Redesigning a minibinder against a Halogranum protein

The target is a halobacterial output domain-containing protein from Halogranum: MNDEQANGRQSESLAPADRADAATATTVVLSYAPATERVATALSAESYRTYLCRTRRGPVAVGDEFEEFVSCGCGTTRDITLRVEDTVDGAVVTNETRFVFEPRDERGG

The starting binder has 91 residues: GPSLLEIVESFYEASEAEKVEIFRELMRQLSEQNKKRVIDFLAENMGPLGGKGFSEEDIVRLIKKHPEDFREMLQENREEFEALIEEIENQ

A model of the two together, with the target as the first chain:
């Protein structure tokens, strides 16, 4: 009774081990808002990359948004929003993942 | 009351709300100069800050926003942090 229908699709359609091997993103493209030079400079720091790798480790998807903030110097901070625009070679953030930042005009939406 | 090092040791097991209260108690026991030293140590190791000149409230903000990142940062820097606290305690 449930002999062939249970086997045919499972033997062909799913490779569960391949799903568990979701590939590391070599690059994640993030857009930022507000788009100022000060924000761009803060995001370029290696310490910020390390922070994102730590706090966003794991799978990400295009369209994901993160409320974050950056240092603007002299003990001040500025709130920003980051959004995933693209991932390269995979979609899993690891300690090796690099981030590319693009300005996003909040009024452009 | 507890020593500074005992206060710091309670940090690692505390809940988010307890961590904030423990951090504020630590700050209350420190001189303004030593308060700045501790805040600067923490802020230099927390990526969004990444520097000096921040306030106690900036640290509290990060504890609340990313409590697991704060815990991991403290554990990665535990020996250096405890050495700073011991130095302060022995002044």
């Amino acid at each position: 009774m449930n002999d062939e229908q249970a086997n045919g699709r499972q033997s062909e359609s799913l490779a569960p081990a391949d799903r568990a091997d979701a590939a590391t993103a070599t690059t994640v493209v993030l857009s930022y808002a507000p788009a100022t030079e000060r924000v761009a400079t803060a995001l370029s720091a290696e310490s910020y990359r390390t922070y994102l790798c730590r706090t966003r480790r794991g799978p990400v998807a295009v369209g994901d948004e993160f409320e974050e903030f950056v240092s603007c110097g002299c003990g001040t901070t500025r709130d920003i929003t980051l959004r995933v625009e693209d991932t390269v070679d995979g979609a899993v953030v690891t300690n090796e993942t690099r981030f590319v930042f693009e300005p996003r005009d909040e009024r452009g939406g | 009351g507890p020593s500074l090092l005992e206060i710091v040791e309670s940090f690692y097991e505390a809940s988010e709300a307890e961590k904030v209260e423990i951090f504020r108690e630590l700050m209350r026991q420190l001189s303004e100069q030593n308060k700045k030293r501790v805040i600067d140590f923490l802020a230099e190791n927390m990526g969004p800050l990444g520097g000096k000149g921040f306030s106690e409230e900036d640290i509290v903000r990060l504890i609340k926003k990313h409590p697991e990142d704060f815990r991991e940062m403290l554990q990665e820097n535990r020996e250096e942090f405890e050495a700073l606290i011991e130095e302060i305690e022995n002044q």

The target site combines aromatic residues (Y48, Y51, F69), a basic patch (R54, R56, R57), acidic strand residues (E67, E68, D79) and a stretch of small residues from S71 to T77. The starting binder, our first baseline, meets it with helices 4 and 5 and nearby loops. All structures and binding outcomes here are computed, and none has been measured.

Should K65H go into the next round of design?

Result: Optional; predicted binding is about the same, and the baseline stays. In binder helix 4, K65 hydrogen-bonds to the backbone of target E67 and rests against E68 and F69. Histidine keeps only the F69 contact, but the binder shifts and its L62 reaches target Y51, which may compensate.

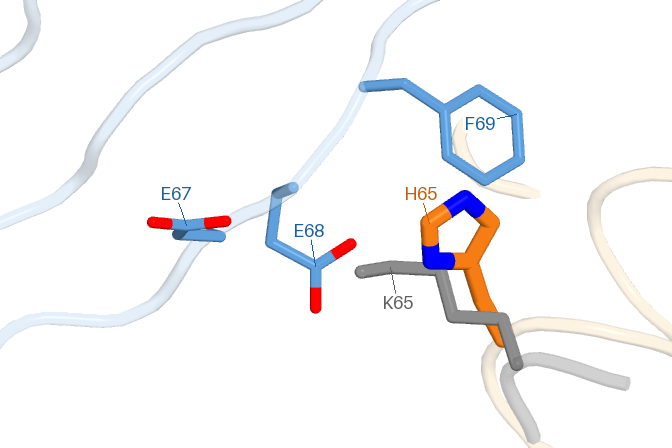
K65H beside target E67, E68 and F69, with the old side chain gray, the new one orange and target residues blue. These views use one predicted model apiece and draw its polar contacts as dashes; some don't hold up in repeat predictions, and the text doesn't count them.

Is binding impaired by L62M, D69L and E72K together?

Result: Yes, it is predicted to weaken. The variant cannot be placed reliably on the target. In the baseline, binder L62 touches target F69, while binder D69 and E72 meet target R54, the former through a salt bridge. Removing two acids and adding a lysine beside arginine may hurt, but no mutation is isolated.

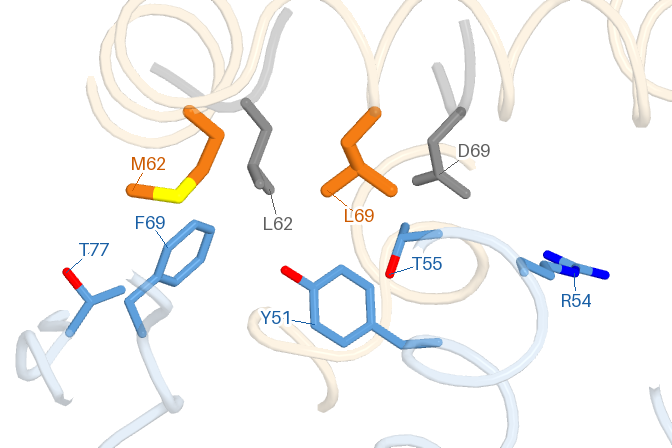
D69L and L62M with target Y51, R54, T55 and F69.

How would you characterise the effect of G47L, F54R and E76S?

Result: Unfavourable: modelled binding suffers, and the binder's position becomes uncertain. Its loop residue F54 loses the ring that lies against target S71, G75 and T77, and its E76 loses the charge that pairs with target R54. Leucine also adds bulk near target Y51. Any of these could contribute.

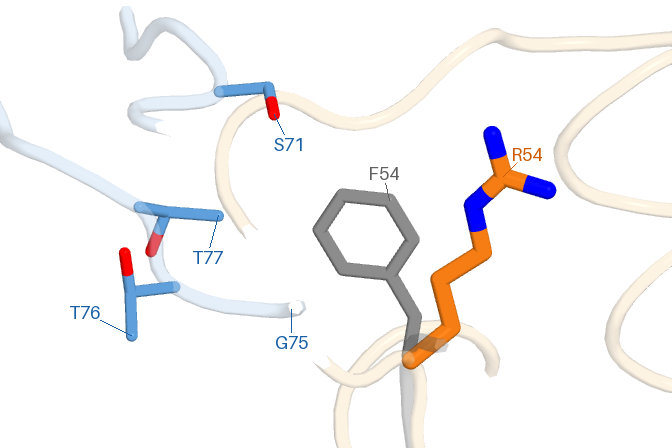
F54R laid onto the baseline pose, with target S71, G75, T76 and T77.

Do P48A, F54M and L62A tend to improve or spoil binding?

Result: They tend to spoil it in the prediction, leaving no dependable bound arrangement. Binder P48 sits against target Y48, Y51 and F69, and binder L62 also covers F69. Two alanines plausibly leave these rings underfilled, though F54M may share the blame.

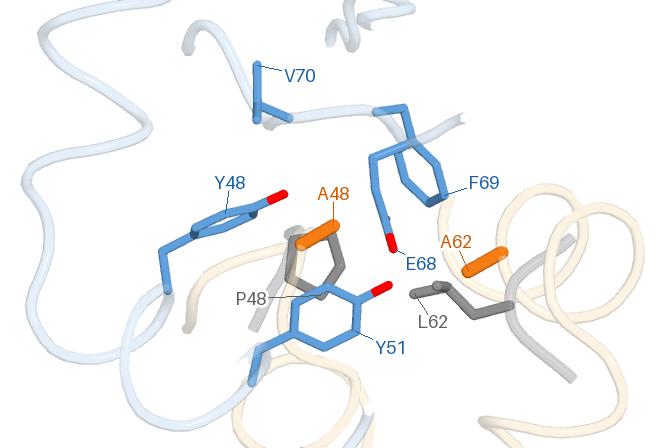
P48A and L62A with target Y48, Y51 and F69.

Does A43M improve or worsen binding?

Result: It improves predicted binding and joins the baseline. Neither side chain at this helix 3 position holds a target contact, so the contacts offer no direct explanation. The binder shifts, bringing its M46 against target R54 and its L62 against target Y51. Binder P48 loses its backbone hydrogen bond to target S71, and binder D69 loses its salt bridge.

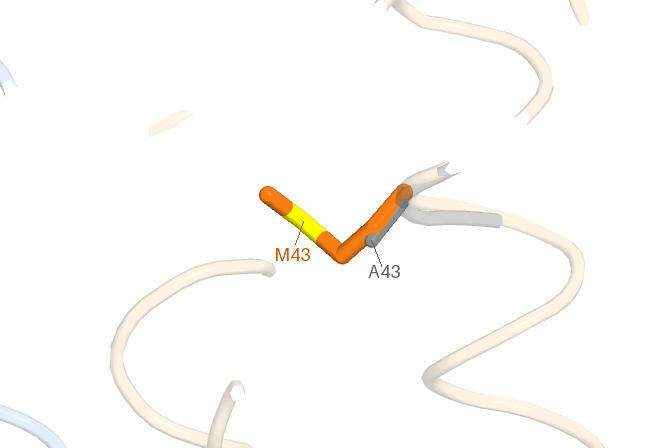
A43M, with the old binder laid onto the new pose and no target residue close enough to draw.

Should G47E and R61I be carried forward?

Result: No; they are predicted to undermine binding severely, and no convincing complex emerges. In helix 4, binder R61 lies on target F69, hydrogen-bonds to T77 and forms a salt bridge with D79. Isoleucine can supply neither polar interaction, although replacing the loop glycine could also be costly.

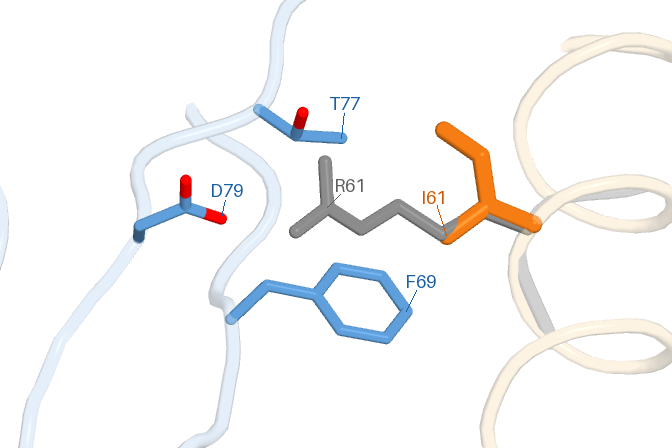
R61I laid onto the baseline pose, with target F69, T77 and D79.

Is binding impaired by G47A alone?

Result: Yes, computed binding is impaired. Binder G47 only grazes target S47 and Y51, yet one added methyl group leaves the docking uncertain. The loop probably needs glycine's small size or backbone freedom, which may also help explain the earlier variants that replace it.

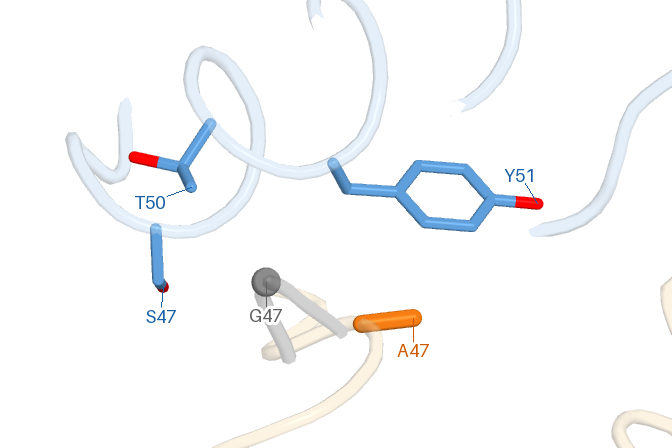
G47A with target S47, T50 and Y51.

What is the effect of G50R on binding?

Result: Unfavourable: predicted binding falls. Binder G50, in the same loop, skims target A42, A45, S47, Y48 and S71, whereas arginine brushes only S47. A long side chain may keep the loop from settling close, and a new hydrogen bond from binder D58 to target T77 appears not to compensate.

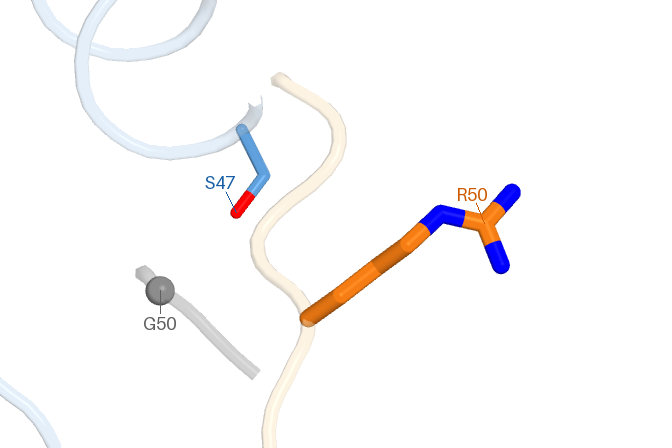
G50R near target S47, with the old binder laid onto the new pose.

Would P48L with D69A tend to improve or spoil binding?

Result: The pair greatly improves predicted binding and enters the baseline. Since the shift with A43M, binder P48 contacts only target S47. Leucine reaches Y48, Y51 and F69, an aromatic cluster well suited to a hydrophobic side chain, and the backbone of binder G47 now bonds to target S47. Binder A69 touches target R54 and T55, as the aspartate does. The contacts point toward leucine, but the two mutations are not tested separately.

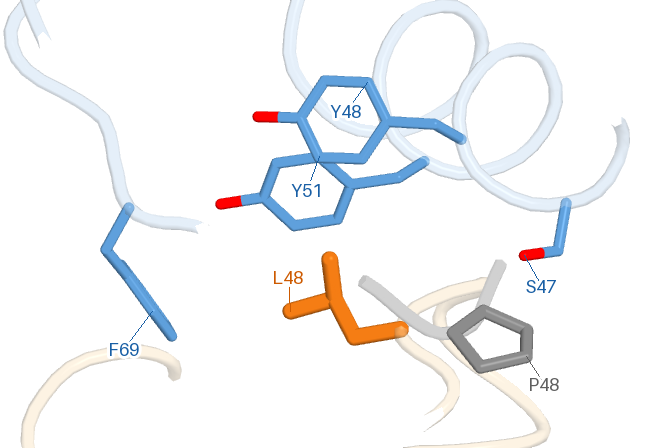
P48L with target S47, Y48, Y51 and F69.

Can you tell whether L48I, H66R and E72M improve or worsen binding?

Result: They worsen it greatly in the model, which finds no trustworthy placement. Isoleucine changes the shape offered to the aromatic cluster. Arginine replaces a histidine that touches target Y51 and T55 and bonds to E68, adding positive charge near the basic patch. Methionine cannot keep binder E72's salt bridge to target R57. Their separate costs are unknown.

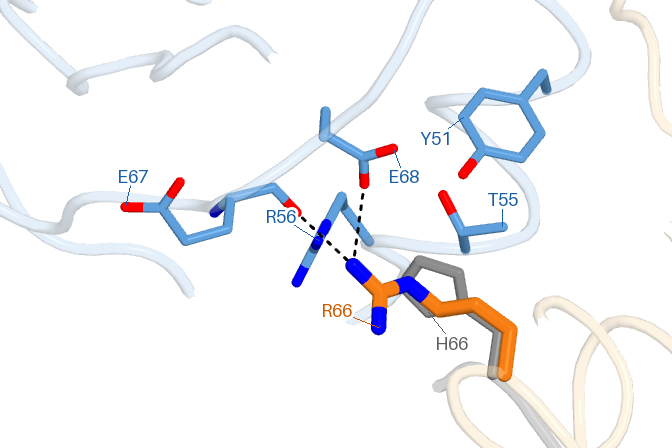
H66R with target Y51, T55, R56 and E68.

Should G47I, D58W and E76D go into the next round?

Result: No; binding is expected to be much weaker. The tryptophan in helix 4 gains contact with target Y51, F69 and T77. However, binder position 47 loses its backbone bond to target S47, binder position 76 loses its salt bridge to target R54, and binder L48 leaves target Y48. Extra hydrophobic contact apparently cannot offset these losses.

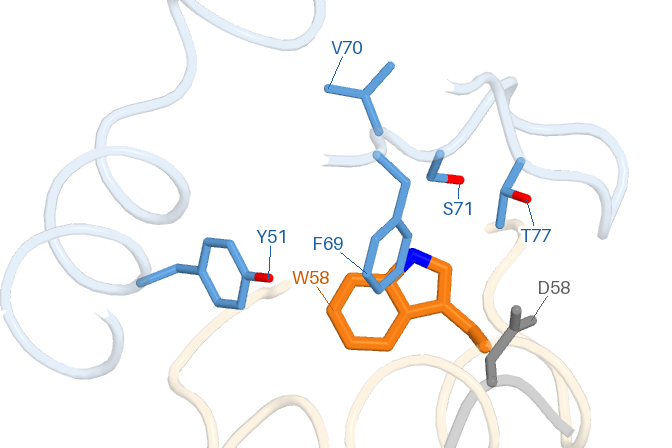
D58W with target Y51, F69, S71 and T77.

Is binding impaired by Q29R, D40N and F54L?

Result: Not at all; predicted binding is enhanced, and all three join the baseline. Binder positions 29 and 40, in helices 2 and 3, make no lasting target contact before or after. Binder F54 touches target S71, whereas L54 lies against target G75 with a backbone hydrogen bond. Binder L49 moves from target S47 to A45 and S71, also bonding to S71. The smaller leucine may let the loop seat better, though the other two mutations could contribute.

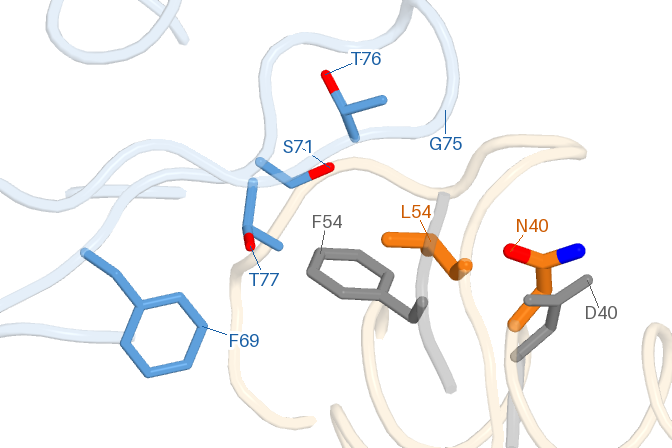
F54L and D40N with target F69, S71, G75 and T77.

How would you characterise the effect of H66W?

Result: Unfavourable: computed binding suffers. Binder H66, between helices 4 and 5, hydrogen-bonds to target Y51 and E68. Tryptophan keeps the Y51 bond and reaches R56 but loses the E68 bond, while binder L62 parts from target Y51. Histidine's compact ring, with two nitrogens, seems to fit this junction better.

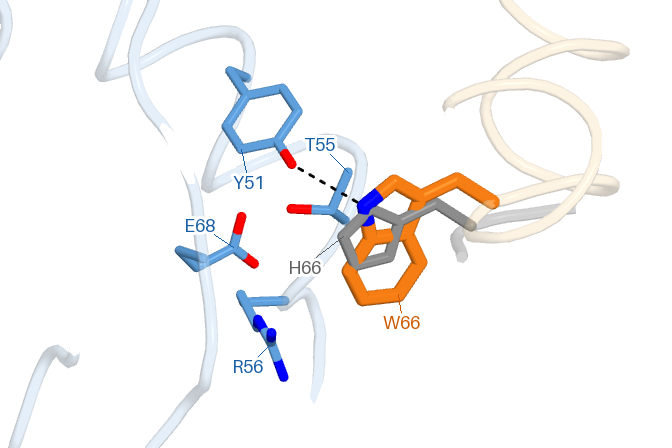
H66W with target Y51, T55, R56 and E68.

Does E72K alone tend to improve or spoil binding?

Result: It seems to do neither in the prediction, so the baseline stays. Binder E72's salt bridge to target R57 disappears, and lysine finds no stable partner. That bridge looks dispensable here, perhaps because water competes well for these charges.

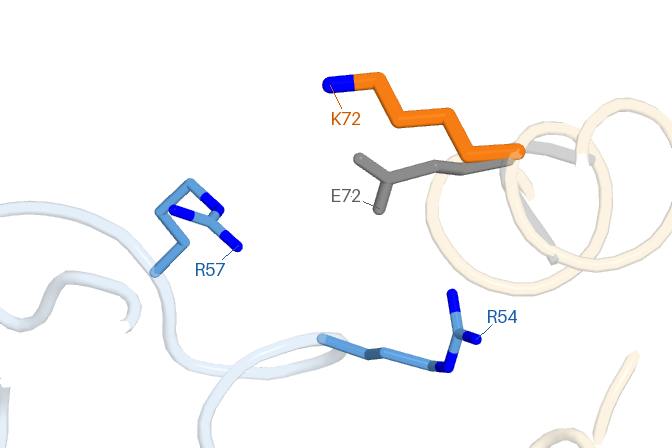
E72K with target R54 and R57.

Do G51L, L54S and M73Y improve or worsen binding?

Result: They sharply worsen predicted binding. Binder L51 gains contact with target A42 and S71, but binder S54 lets go of target G75, and binder Y73 only grazes target R54, against which methionine rests. Binder M46 also loses its hold on target Y51. Lost backbone hydrogen bonds may be the main cost, though no single mutation can be blamed.

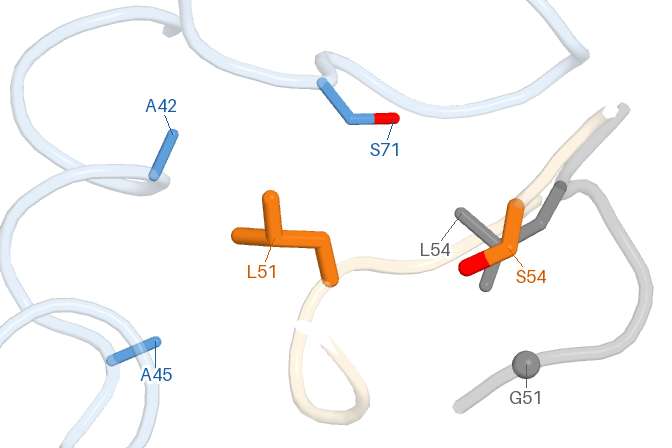
G51L and L54S with target A42, A45 and S71, the old binder laid onto the new pose.

Should E76D alone be carried forward?

Result: Optional; modelled binding seems unaffected, and the baseline keeps glutamate. This time the shorter acid in helix 5 still pairs with target R54, and binder E72 joins it. That may balance the contacts lost by binder N45 and L49.

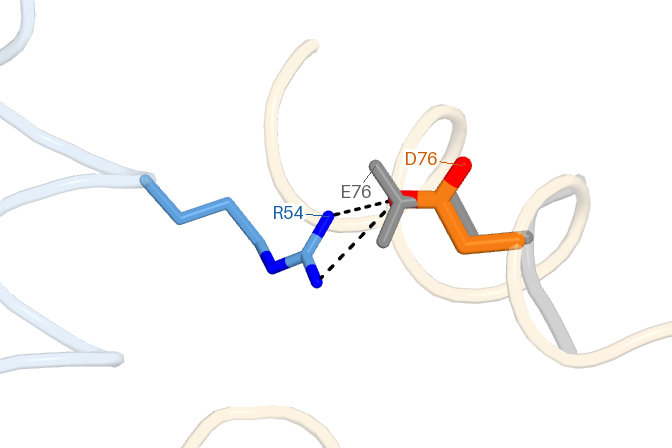
E76D with target R54.

Is binding impaired by M46W?

Result: Yes, heavily, according to the prediction. At the end of helix 3, binder M46 lies against target Y51 and shares a backbone hydrogen bond with it. Tryptophan touches Y51 and T55 but loses that bond. Binder L49 also slips off target S71 and G73, and binder L54 loses its bond to target G75, suggesting that the bulky ring displaces the following loop.

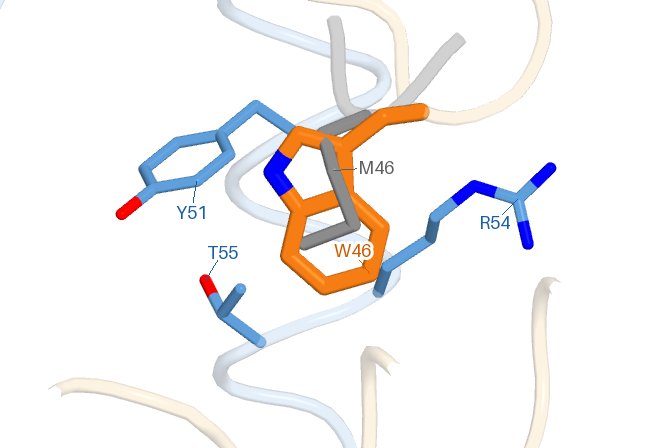
M46W with target Y51, R54 and T55.

What effect does E72V have on binding?

Result: Neutral: predicted binding is essentially unaltered, and the baseline stands. Valine gives up the salt bridge to target R57 and only brushes R54. As with lysine, the acid at this binder position appears unnecessary.

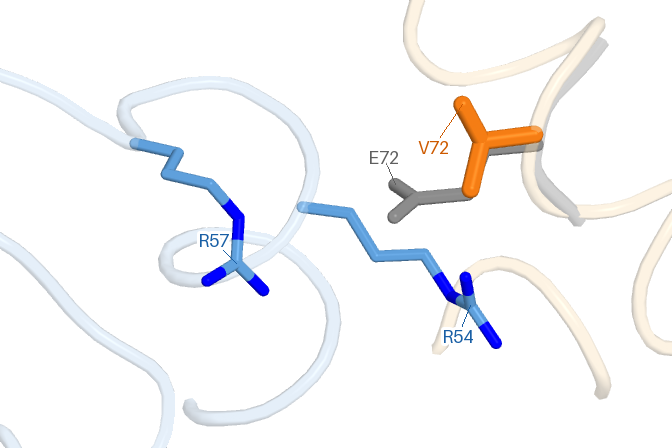
E72V with target R54 and R57.

Would N77T tend to improve or spoil binding?

Result: It is predicted to do neither and is not kept. Binder N77, in helix 5, scarcely reaches target R54, and threonine makes no sustained contact, so there is probably little to lose. The accompanying loss of a backbone bond between binder G47 and target Y48 has no evident cost.

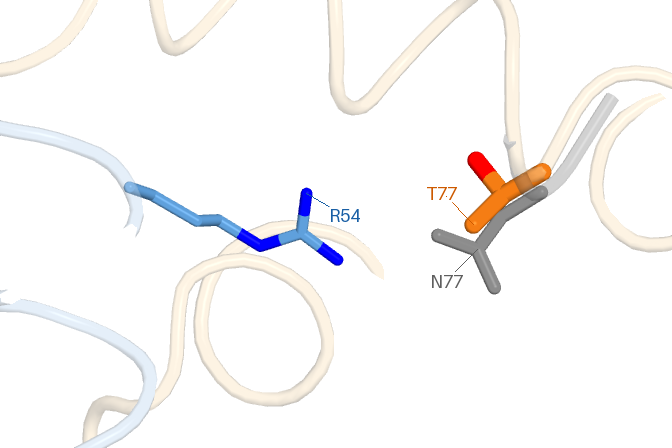
N77T with target R54.

The best design carries Q29R, D40N, A43M, P48L, F54L and D69A. It has a confidently modelled interface and is predicted to bind far better than the start: GPSLLEIVESFYEASEAEKVEIFRELMRRLSEQNKKRVINFLMENMGLLGGKGLSEEDIVRLIKKHPEAFREMLQENREEFEALIEEIENQ

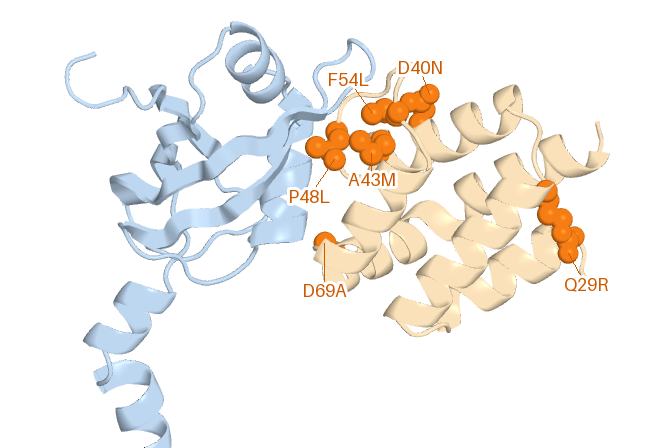
The final complex, with the target pale blue, the binder pale orange and side chains that differ from the start as orange spheres.

Against this target, the predictions favour hydrophobic cover for the aromatic cluster: leucine at binder position 48 against target Y48, Y51 and F69, supported by binder M46 and L62. They also favour a close-fitting binder loop, with glycines at 47 and 50 and leucines at 49 and 54, whose backbone bonds to target S47, Y48, S71 and G75.

Around that core, the favoured design pairs binder R61 with target D79, binder H66 with target Y51 and E68, and an acid at binder position 76 with target R54. Alanine serves at binder position 69, and positions 65, 72 and 77 tolerate the single mutations tried. The predictions argue against replacing binder G47, putting arginine at 50, or putting tryptophan at 46 or 66, where added bulk comes at the expense of existing hydrogen bonds.